Q: How does a small protein grip a site where greasy side chains lie among charges and exposed backbone, so that covering the former risks stripping water from the latter? The target is a sortase family protein from Clostridium perfringens, and the design is an 87-residue minibinder.

Target sequence: MNHKVHHHHHHIEGRHMINNKFAVSTISDYTEKINNVKDEEVDDLIKNINKYNYDLFNGTAENQLPDYLNIHEGDVLGYIEIPSINIKLPIYYGTSVDILKKGVGVLEGTSLPVGGENTHSVLSAHTGLANQKLFTDIDKLKDGDVFYLHILKKDLAYKVNQIKVVHPDEIDELKISDDKDYVTLLTCYPYGINTERLLVRGERTDLSPSNGAGFSLPST

Starting binder: MELIKKMKFSDDEDAYLIYDEDSNSYLIAVSDDPNIEASDVDPDDEDQLPFRYNLDTGEITKFFDIDDEDYQLLLFEVIFFIKKMRQ

A model of the two together, with the target as the first chain:
Amino acid sequence: MNHKVHHHHHHIEGRHMINNKFAVSTISDYTEKINNVKDEEVDDLIKNINKYNYDLFNGTAENQLPDYLNIHEGDVLGYIEIPSINIKLPIYYGTSVDILKKGVGVLEGTSLPVGGENTHSVLSAHTGLANQKLFTDIDKLKDGDVFYLHILKKDLAYKVNQIKVVHPDEIDELKISDDKDYVTLLTCYPYGINTERLLVRGERTDLSPSNGAGFSLPST
Amino acid sequence: MELIKKMKFSDDEDAYLIYDEDSNSYLIAVSDDPNIEASDVDPDDEDQLPFRYNLDTGEITKFFDIDDEDYQLLLFEVIFFIKKMRQ
């Protein structure tokens, strides 16, 4: 049977929204939902995620998420904030077209983004849709910029320490590094051409517990 | 030919990663037919395949103008999967 893919080239209309109504609503619904889950149940899910992430690091993970995680394509895992470029977007599991129209997707086969040594999560998003900024502006990030993941009642901070443009067949920078807690933001590059990939890697940095109220400087 | 993995491409379509032993290549087909088998795919039909990845050369062959970001992100996901699987 001959199945032809129907595909359209969409014109970029040139104006990007910093955040859209869908993203705000999705984050609000997620936040309400997770706040109603017992801390023990969240801790148990994180324990299971840590097991999967360990299996990835050890090379013993299967090619699909295991059933014990009960995580599926399109599930909302939390959200990302990038203050320096005014981003606040939901994080979904998976990178299908319909997911990436709505926010950020965790690349299958990378660590689930709950943090921890020997993890490397890859978060993928578009570089520009007509009415959504998404990851269009991550090319403005610099070494030392901080982004935040809000996942399963955890708040995680990552400080940018690598910015790299790679060809689609270059994945070495996305591998798990021993004793490192990495998150890489990924988008197509250059804007509108999409022949390469822009990788912005952050390394876990502390949110100071003694300064929990002491984010003394604007993250803007 | 062997179906290696079925992935969600969109709400309406799946991507099918198929290994072609004769060319030592991975073929990527996108279809709204949920029942695609490897035998349904013609490895020489350019209209059926957005791209092909040759394991001997590392060459990515694109069978139509796929500068659309949706297909480019699929390509990256597929190559990441292939290279992880081969570790």

A: It needs both nonpolar packing and hydrogen bonds to replace the lost water. The starting binder lays a helix across the site, with a strand alongside. All structures and outcomes here come from computation, not from experiment.

Q: What do A29V and Q72E do to the starting design?

A: They give a predicted gain, and both are carried forward. On the binder's helix, Gln72 hydrogen-bonds to target Arg197; Glu72 makes that a salt bridge and also rests against target Asn194. Binder position 29, in a strand, has no steady target contact either way. Charge pairing is a plausible cause, but the two edits are not tested separately.

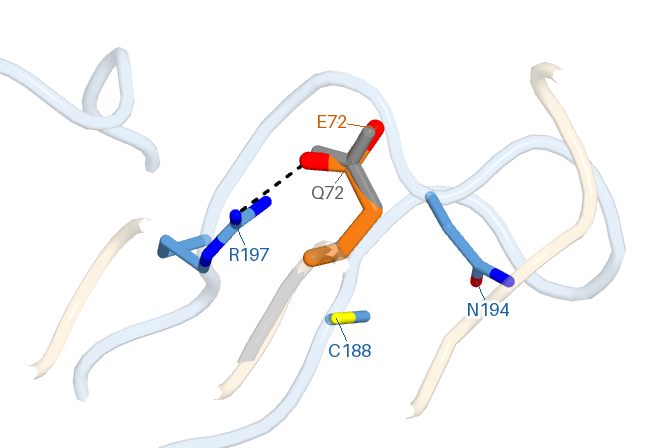
Q72E beside target Asn194 and Arg197, with the old side chain gray, the new one orange and target residues blue. Here and below, any dashes link polar atoms that lie close in one sampled model; a bond that most other predictions lack is treated as absent in the text.

Q: How about Q48H, D67Q and E77Q?

A: The prediction is essentially unchanged, so none is kept. In a binder loop, Asp67 only grazes the target, whereas Gln67 hydrogen-bonds to the backbone of target Gly192. On the helix, Gln77 keeps Glu77's contacts with target Thr95 and Leu107 while removing a negative charge near target Glu108. Binder loop position 48 stays out of contact. These contacts do not explain why no gain follows.

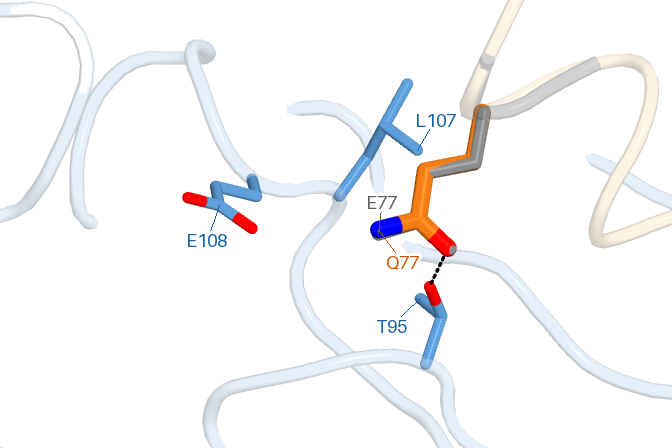
E77Q with target Thr95, Leu107 and Glu108.

Q: And the loop edits D11Y and D45E?

A: This candidate comes out level with the best design so far and is set aside. Binder Tyr11 keeps the backbone hydrogen bond to target Asp98, shedding both Asp11's like charge and its packing there, effects that may cancel. Binder position 45 makes no lasting contact.

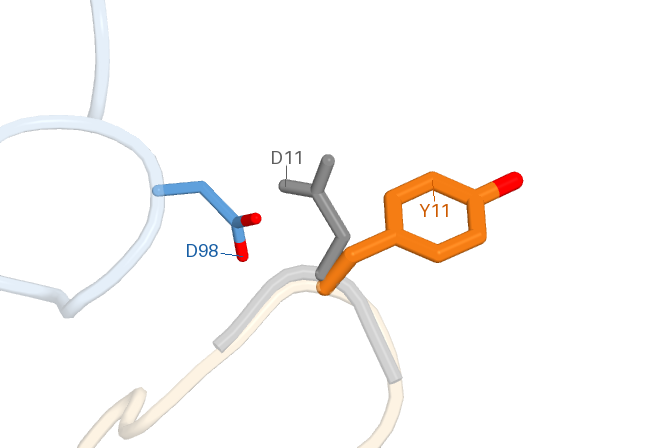
D11Y next to target Asp98.

Q: What happens with I66E, D67S and E72Q?

A: A predicted gain makes this the best design so far. In the binder's loop, Glu66 reaches target Thr195 where Ile66 has no steady partner, and Ser67 forms a backbone hydrogen bond to target Asn194, which Asp67 only brushes. The restored Gln72 trades the salt bridge for hydrogen bonding and packing with target Arg197, and bonds to Asn194's backbone. The three may together fit this target loop better, though none can be credited alone.

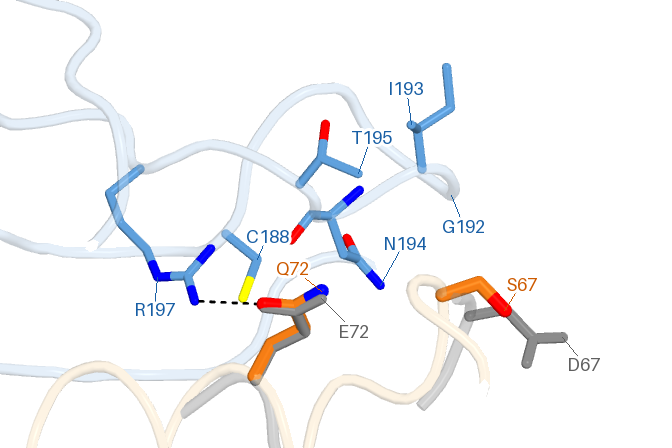
E72Q and D67S with target Asn194, Thr195 and Arg197.

Q: From there, what about K8S, E69K and L75F?

A: The predicted loss is large. On the binder's helix, Glu69 hydrogen-bonds to target His126 and the Thr127 backbone while nestling against Cys188 and Asn194. Lys69 bonds only to the backbone of target Thr127 and Gly128, and binder residues 66, 67 and 70 lose contacts too. Binder Ser8, in the strand, loses target Ser96, while helix residue Phe75 meets target Pro168 as leucine does. The charge reversal may upset a polar network.

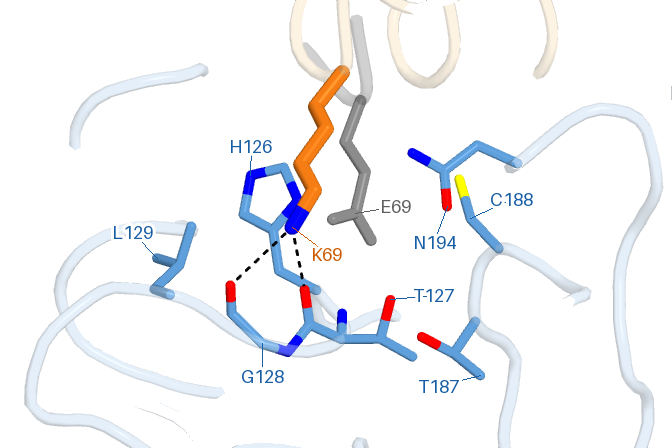
E69K among target His126, Thr127 and Gly128.

Q: What do K5Y and E69L give?

A: They give a predicted loss. Binder Leu69 still touches target Cys188 and Asn194, but its side chain cannot hydrogen-bond to His126 or Thr127. In the binder's strand, Tyr5 replaces Lys5's salt bridge to target Glu108 with a hydrogen bond and adds contacts with target Asn63 and Gln64. Those additions apparently fall short of what is given up.

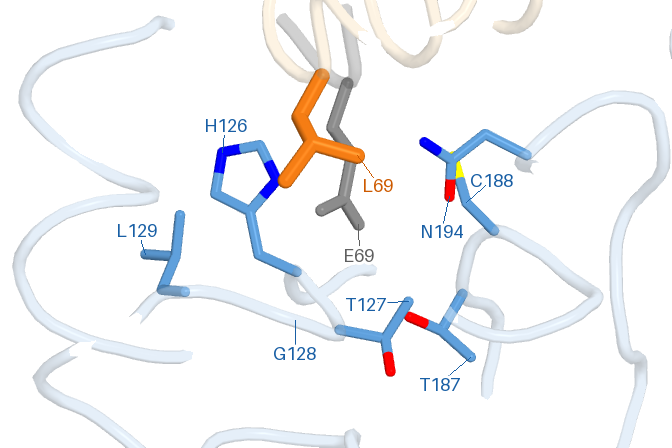
E69L with target His126, Thr127, Cys188 and Asn194.

Q: How does a candidate with Q72E and E77R fare?

A: It roughly ties in the predictions and is not adopted. Binder Glu72 forms a salt bridge with target Arg197, and Arg77 turns the like-charge pairing with target Glu108 into another. However, binder residues 67, 69 and 72 each lose a contact with target Asn194. Those losses, or the cost of dehydrating charges, may offset the bridges.

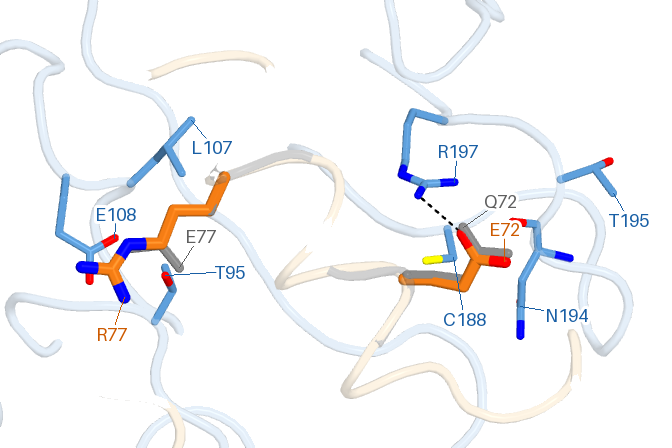
Q72E and E77R with target Glu108, Asn194 and Arg197.

Q: What about D70S, F80L and F81Y, all on the helix?

A: Together they bring a large predicted loss. Binder Phe80 spreads over target Leu107, Gly109, Thr110, Ile171 and Leu174, whereas Leu80 reaches only Leu107 and Ile171. Binder Ser70 loses Asp70's hydrogen bond to target His126, and Tyr81 lies against target Asn63 as Phe81 does. Reduced nonpolar coverage and the missing bond are both likely contributors.

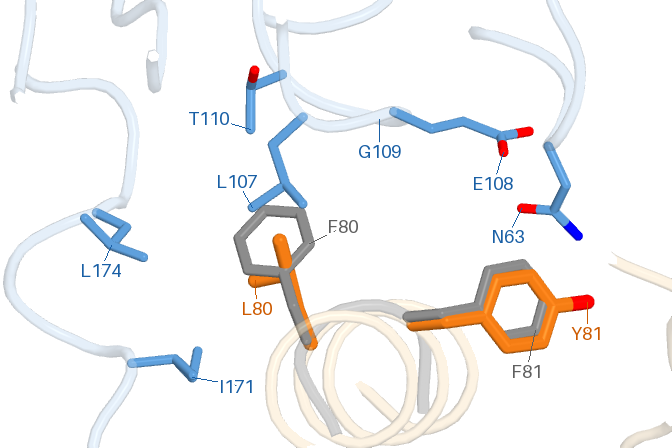
F80L and F81Y with target Asn63, Leu107, Ile171 and Leu174.

Q: And K5I, E69M and F76M?

A: A large loss is predicted here too. The ring of binder Phe76, on the helix, contacts target Leu107, Pro168, Ile171, Leu174, Leu186 and Arg197; Met76 lets go of Leu107, Pro168 and Ile171. Binder Ile5 forfeits the salt bridge, and Met69 the glutamate's hydrogen bonds. A broad ring probably fills this patch better, but the blame cannot be apportioned.

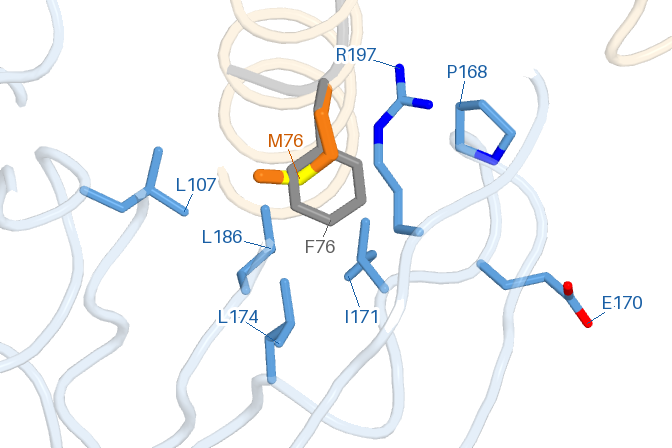
F76M amid target Leu107, Pro168, Ile171, Leu174 and Leu186.

Q: What follows from E66V and S67D in the loop?

A: The result is a large predicted loss. Binder Val66 leaves target Thr195, and Asp67 lacks serine's backbone hydrogen bond to target Asn194. The unedited binder Gln72 also loses its bond to Asn194's backbone and its packing against target Arg197, suggesting that the loop helps seat the helix.

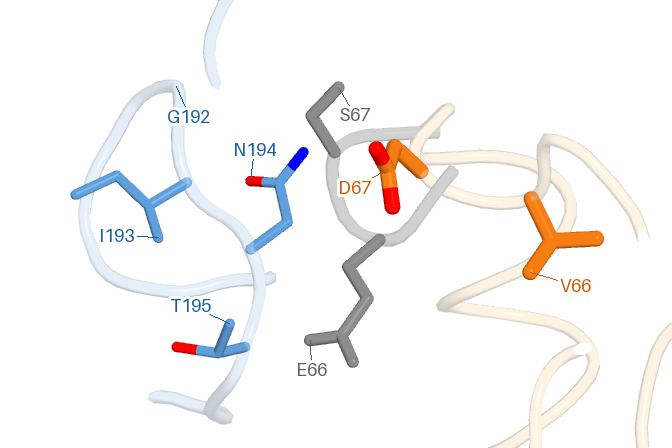
S67D and E66V near target Asn194 and Thr195.

Q: How do D11K and Q72Y turn out?

A: They produce a large predicted loss. Binder Tyr72 still lies against target Asn194 and Arg197, but of glutamine's hydrogen bonds only the one from its own backbone survives. Binder Glu66 also slips off target Thr195. Lys11 keeps the binder's contacts with target Asp98 and removes a repulsion, so the bulky tyrosine is the likelier cause.

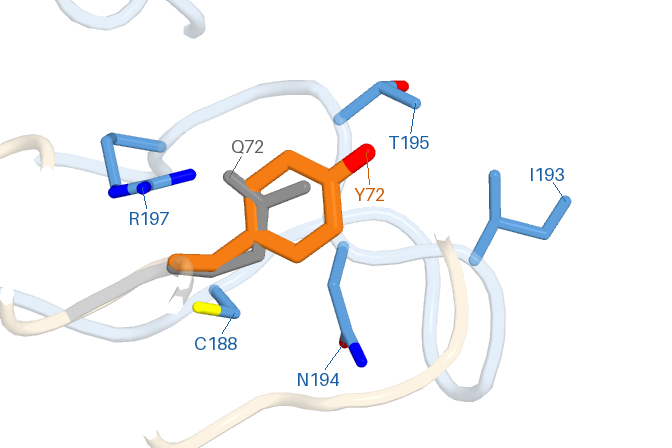
Q72Y beside target Asn194, Thr195 and Arg197.

Q: What about D47E, E66I and L73F?

A: This candidate suffers a large predicted loss. On the binder's helix, Phe73 adds target Leu100, Ser124 and Ala125 to leucine's contacts with His126 and Cys188. Yet binder Ile66 loses target Thr195, and Ser67 and Gln72 lose their hydrogen bonds to target Asn194. Binder loop position 47 has no steady contact. Either the larger ring or the edit at 66 could be unseating the neighbours.

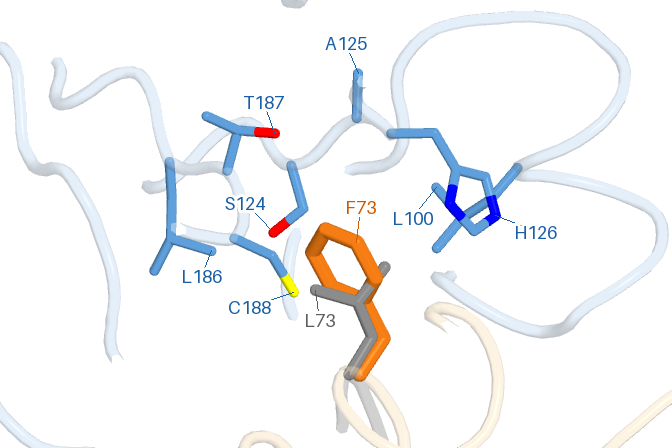
L73F with target Leu100, Ser124, Ala125, His126 and Cys188.

Q: And E69F, F76L and F81N?

A: Again the predictions show a large loss. Binder Phe69 packs widely, including against target His126, Leu186 and Cys188, but glutamate's hydrogen bonds vanish, along with those of binder Ser67 and Asp70. Leu76 retains only target Leu107 and Leu174, and Asn81 scarcely reaches target Asn63. Extra packing in one place does not seem to repay these losses.

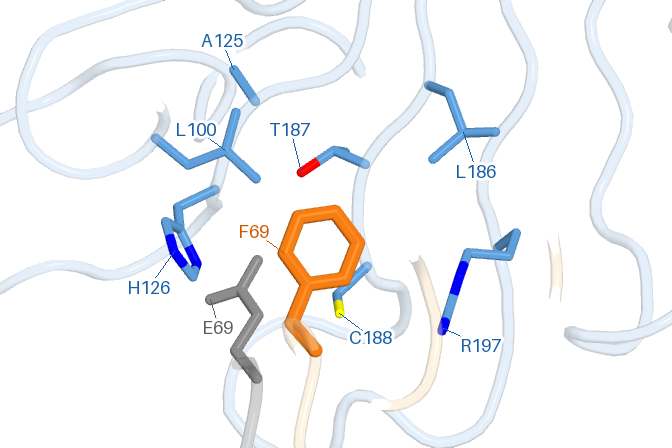
E69F among target His126, Leu186, Cys188 and Arg197.

Q: What is the effect of F9V and K83R?

A: It is a predicted loss, which the contacts do little to explain. In the binder's strand, Val9 keeps Phe9's backbone pairing and packing with target Val97. On the helix, Arg83 meets target Asp169 and Ile171 just as lysine does. Elsewhere, binder Asp11 stops packing against target Asp98, while Leu73 picks up target Leu100.

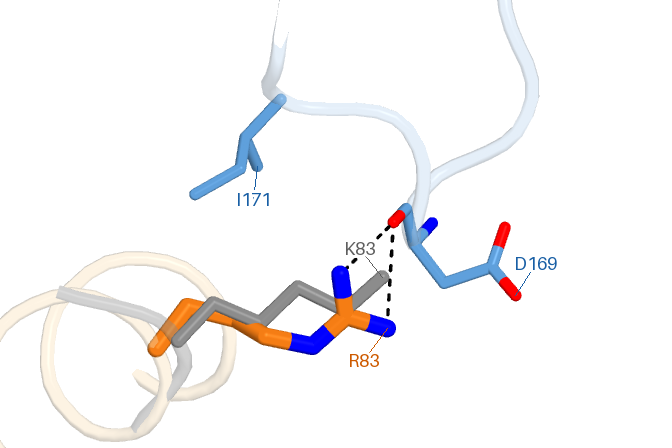
K83R with target Asp169 and Ile171.

Q: How about E69T, E77V and I79R?

A: These helix edits lead to a predicted loss. The short binder Thr69 only skims target Asn194, and Val77 keeps target Leu107 but loses the hydrogen bond to Thr95. Binder Arg79 retains isoleucine's contact with target Asp169 and adds a bond to the Pro168 backbone. The whole binder shifts, and its residues 66 and 67 lose their contacts, so no single cause can be isolated.

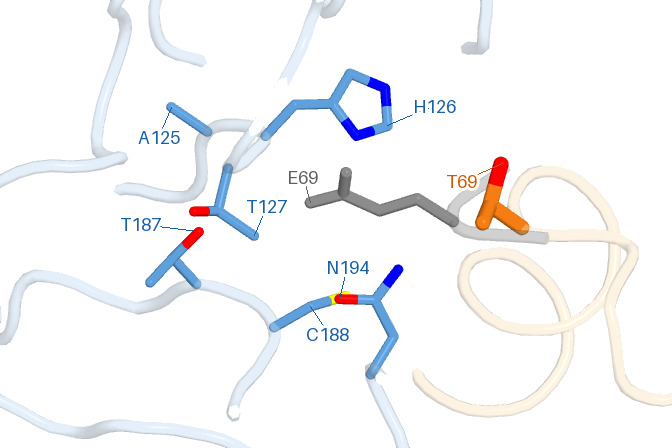
E69T with target His126, Thr127 and Asn194.

Q: Which design is best overall?

A: It is the one carrying A29V, I66E and D67S, with position 72 back to glutamine. It shows a large predicted gain over the start, and its interface is modelled with confidence.

Final binder: MELIKKMKFSDDEDAYLIYDEDSNSYLIVVSDDPNIEASDVDPDDEDQLPFRYNLDTGEITKFFDESDEDYQLLLFEVIFFIKKMRQ

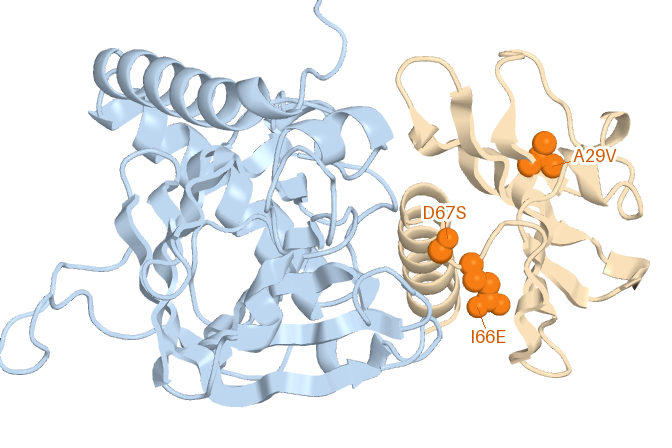
The final complex, with the target pale blue, the binder pale orange and side chains that differ from the start as orange spheres.

Q: So what does this target want from a binder?

A: The predictions favor a helix with a nonpolar stretch and a polar one, though with edits always grouped, each preference is an inference. Binder Phe76 and Phe80 supply broad rings for the target patch around Leu107, Ile171 and Leu174. Binder Glu69 and Asp70 offer hydrogen bonds to target His126, beside a moderately sized Leu73. Binder Glu66, Ser67 and Gln72 jointly engage target Asn194, Thr195 and Arg197, with glutamate also tolerated at 72. In the binder's strand, Lys5 pairs with target Glu108, and Phe9 with target Val97.

The predictions disfavor candidates that replace binder Glu69 or either of those helix rings, put a nonpolar residue at 66, or bring aromatic bulk to 72 or 73. Relieving like charges at binder positions 11 and 77 brings no evident gain, and added packing is not favored when the surrounding hydrogen bonds are lost.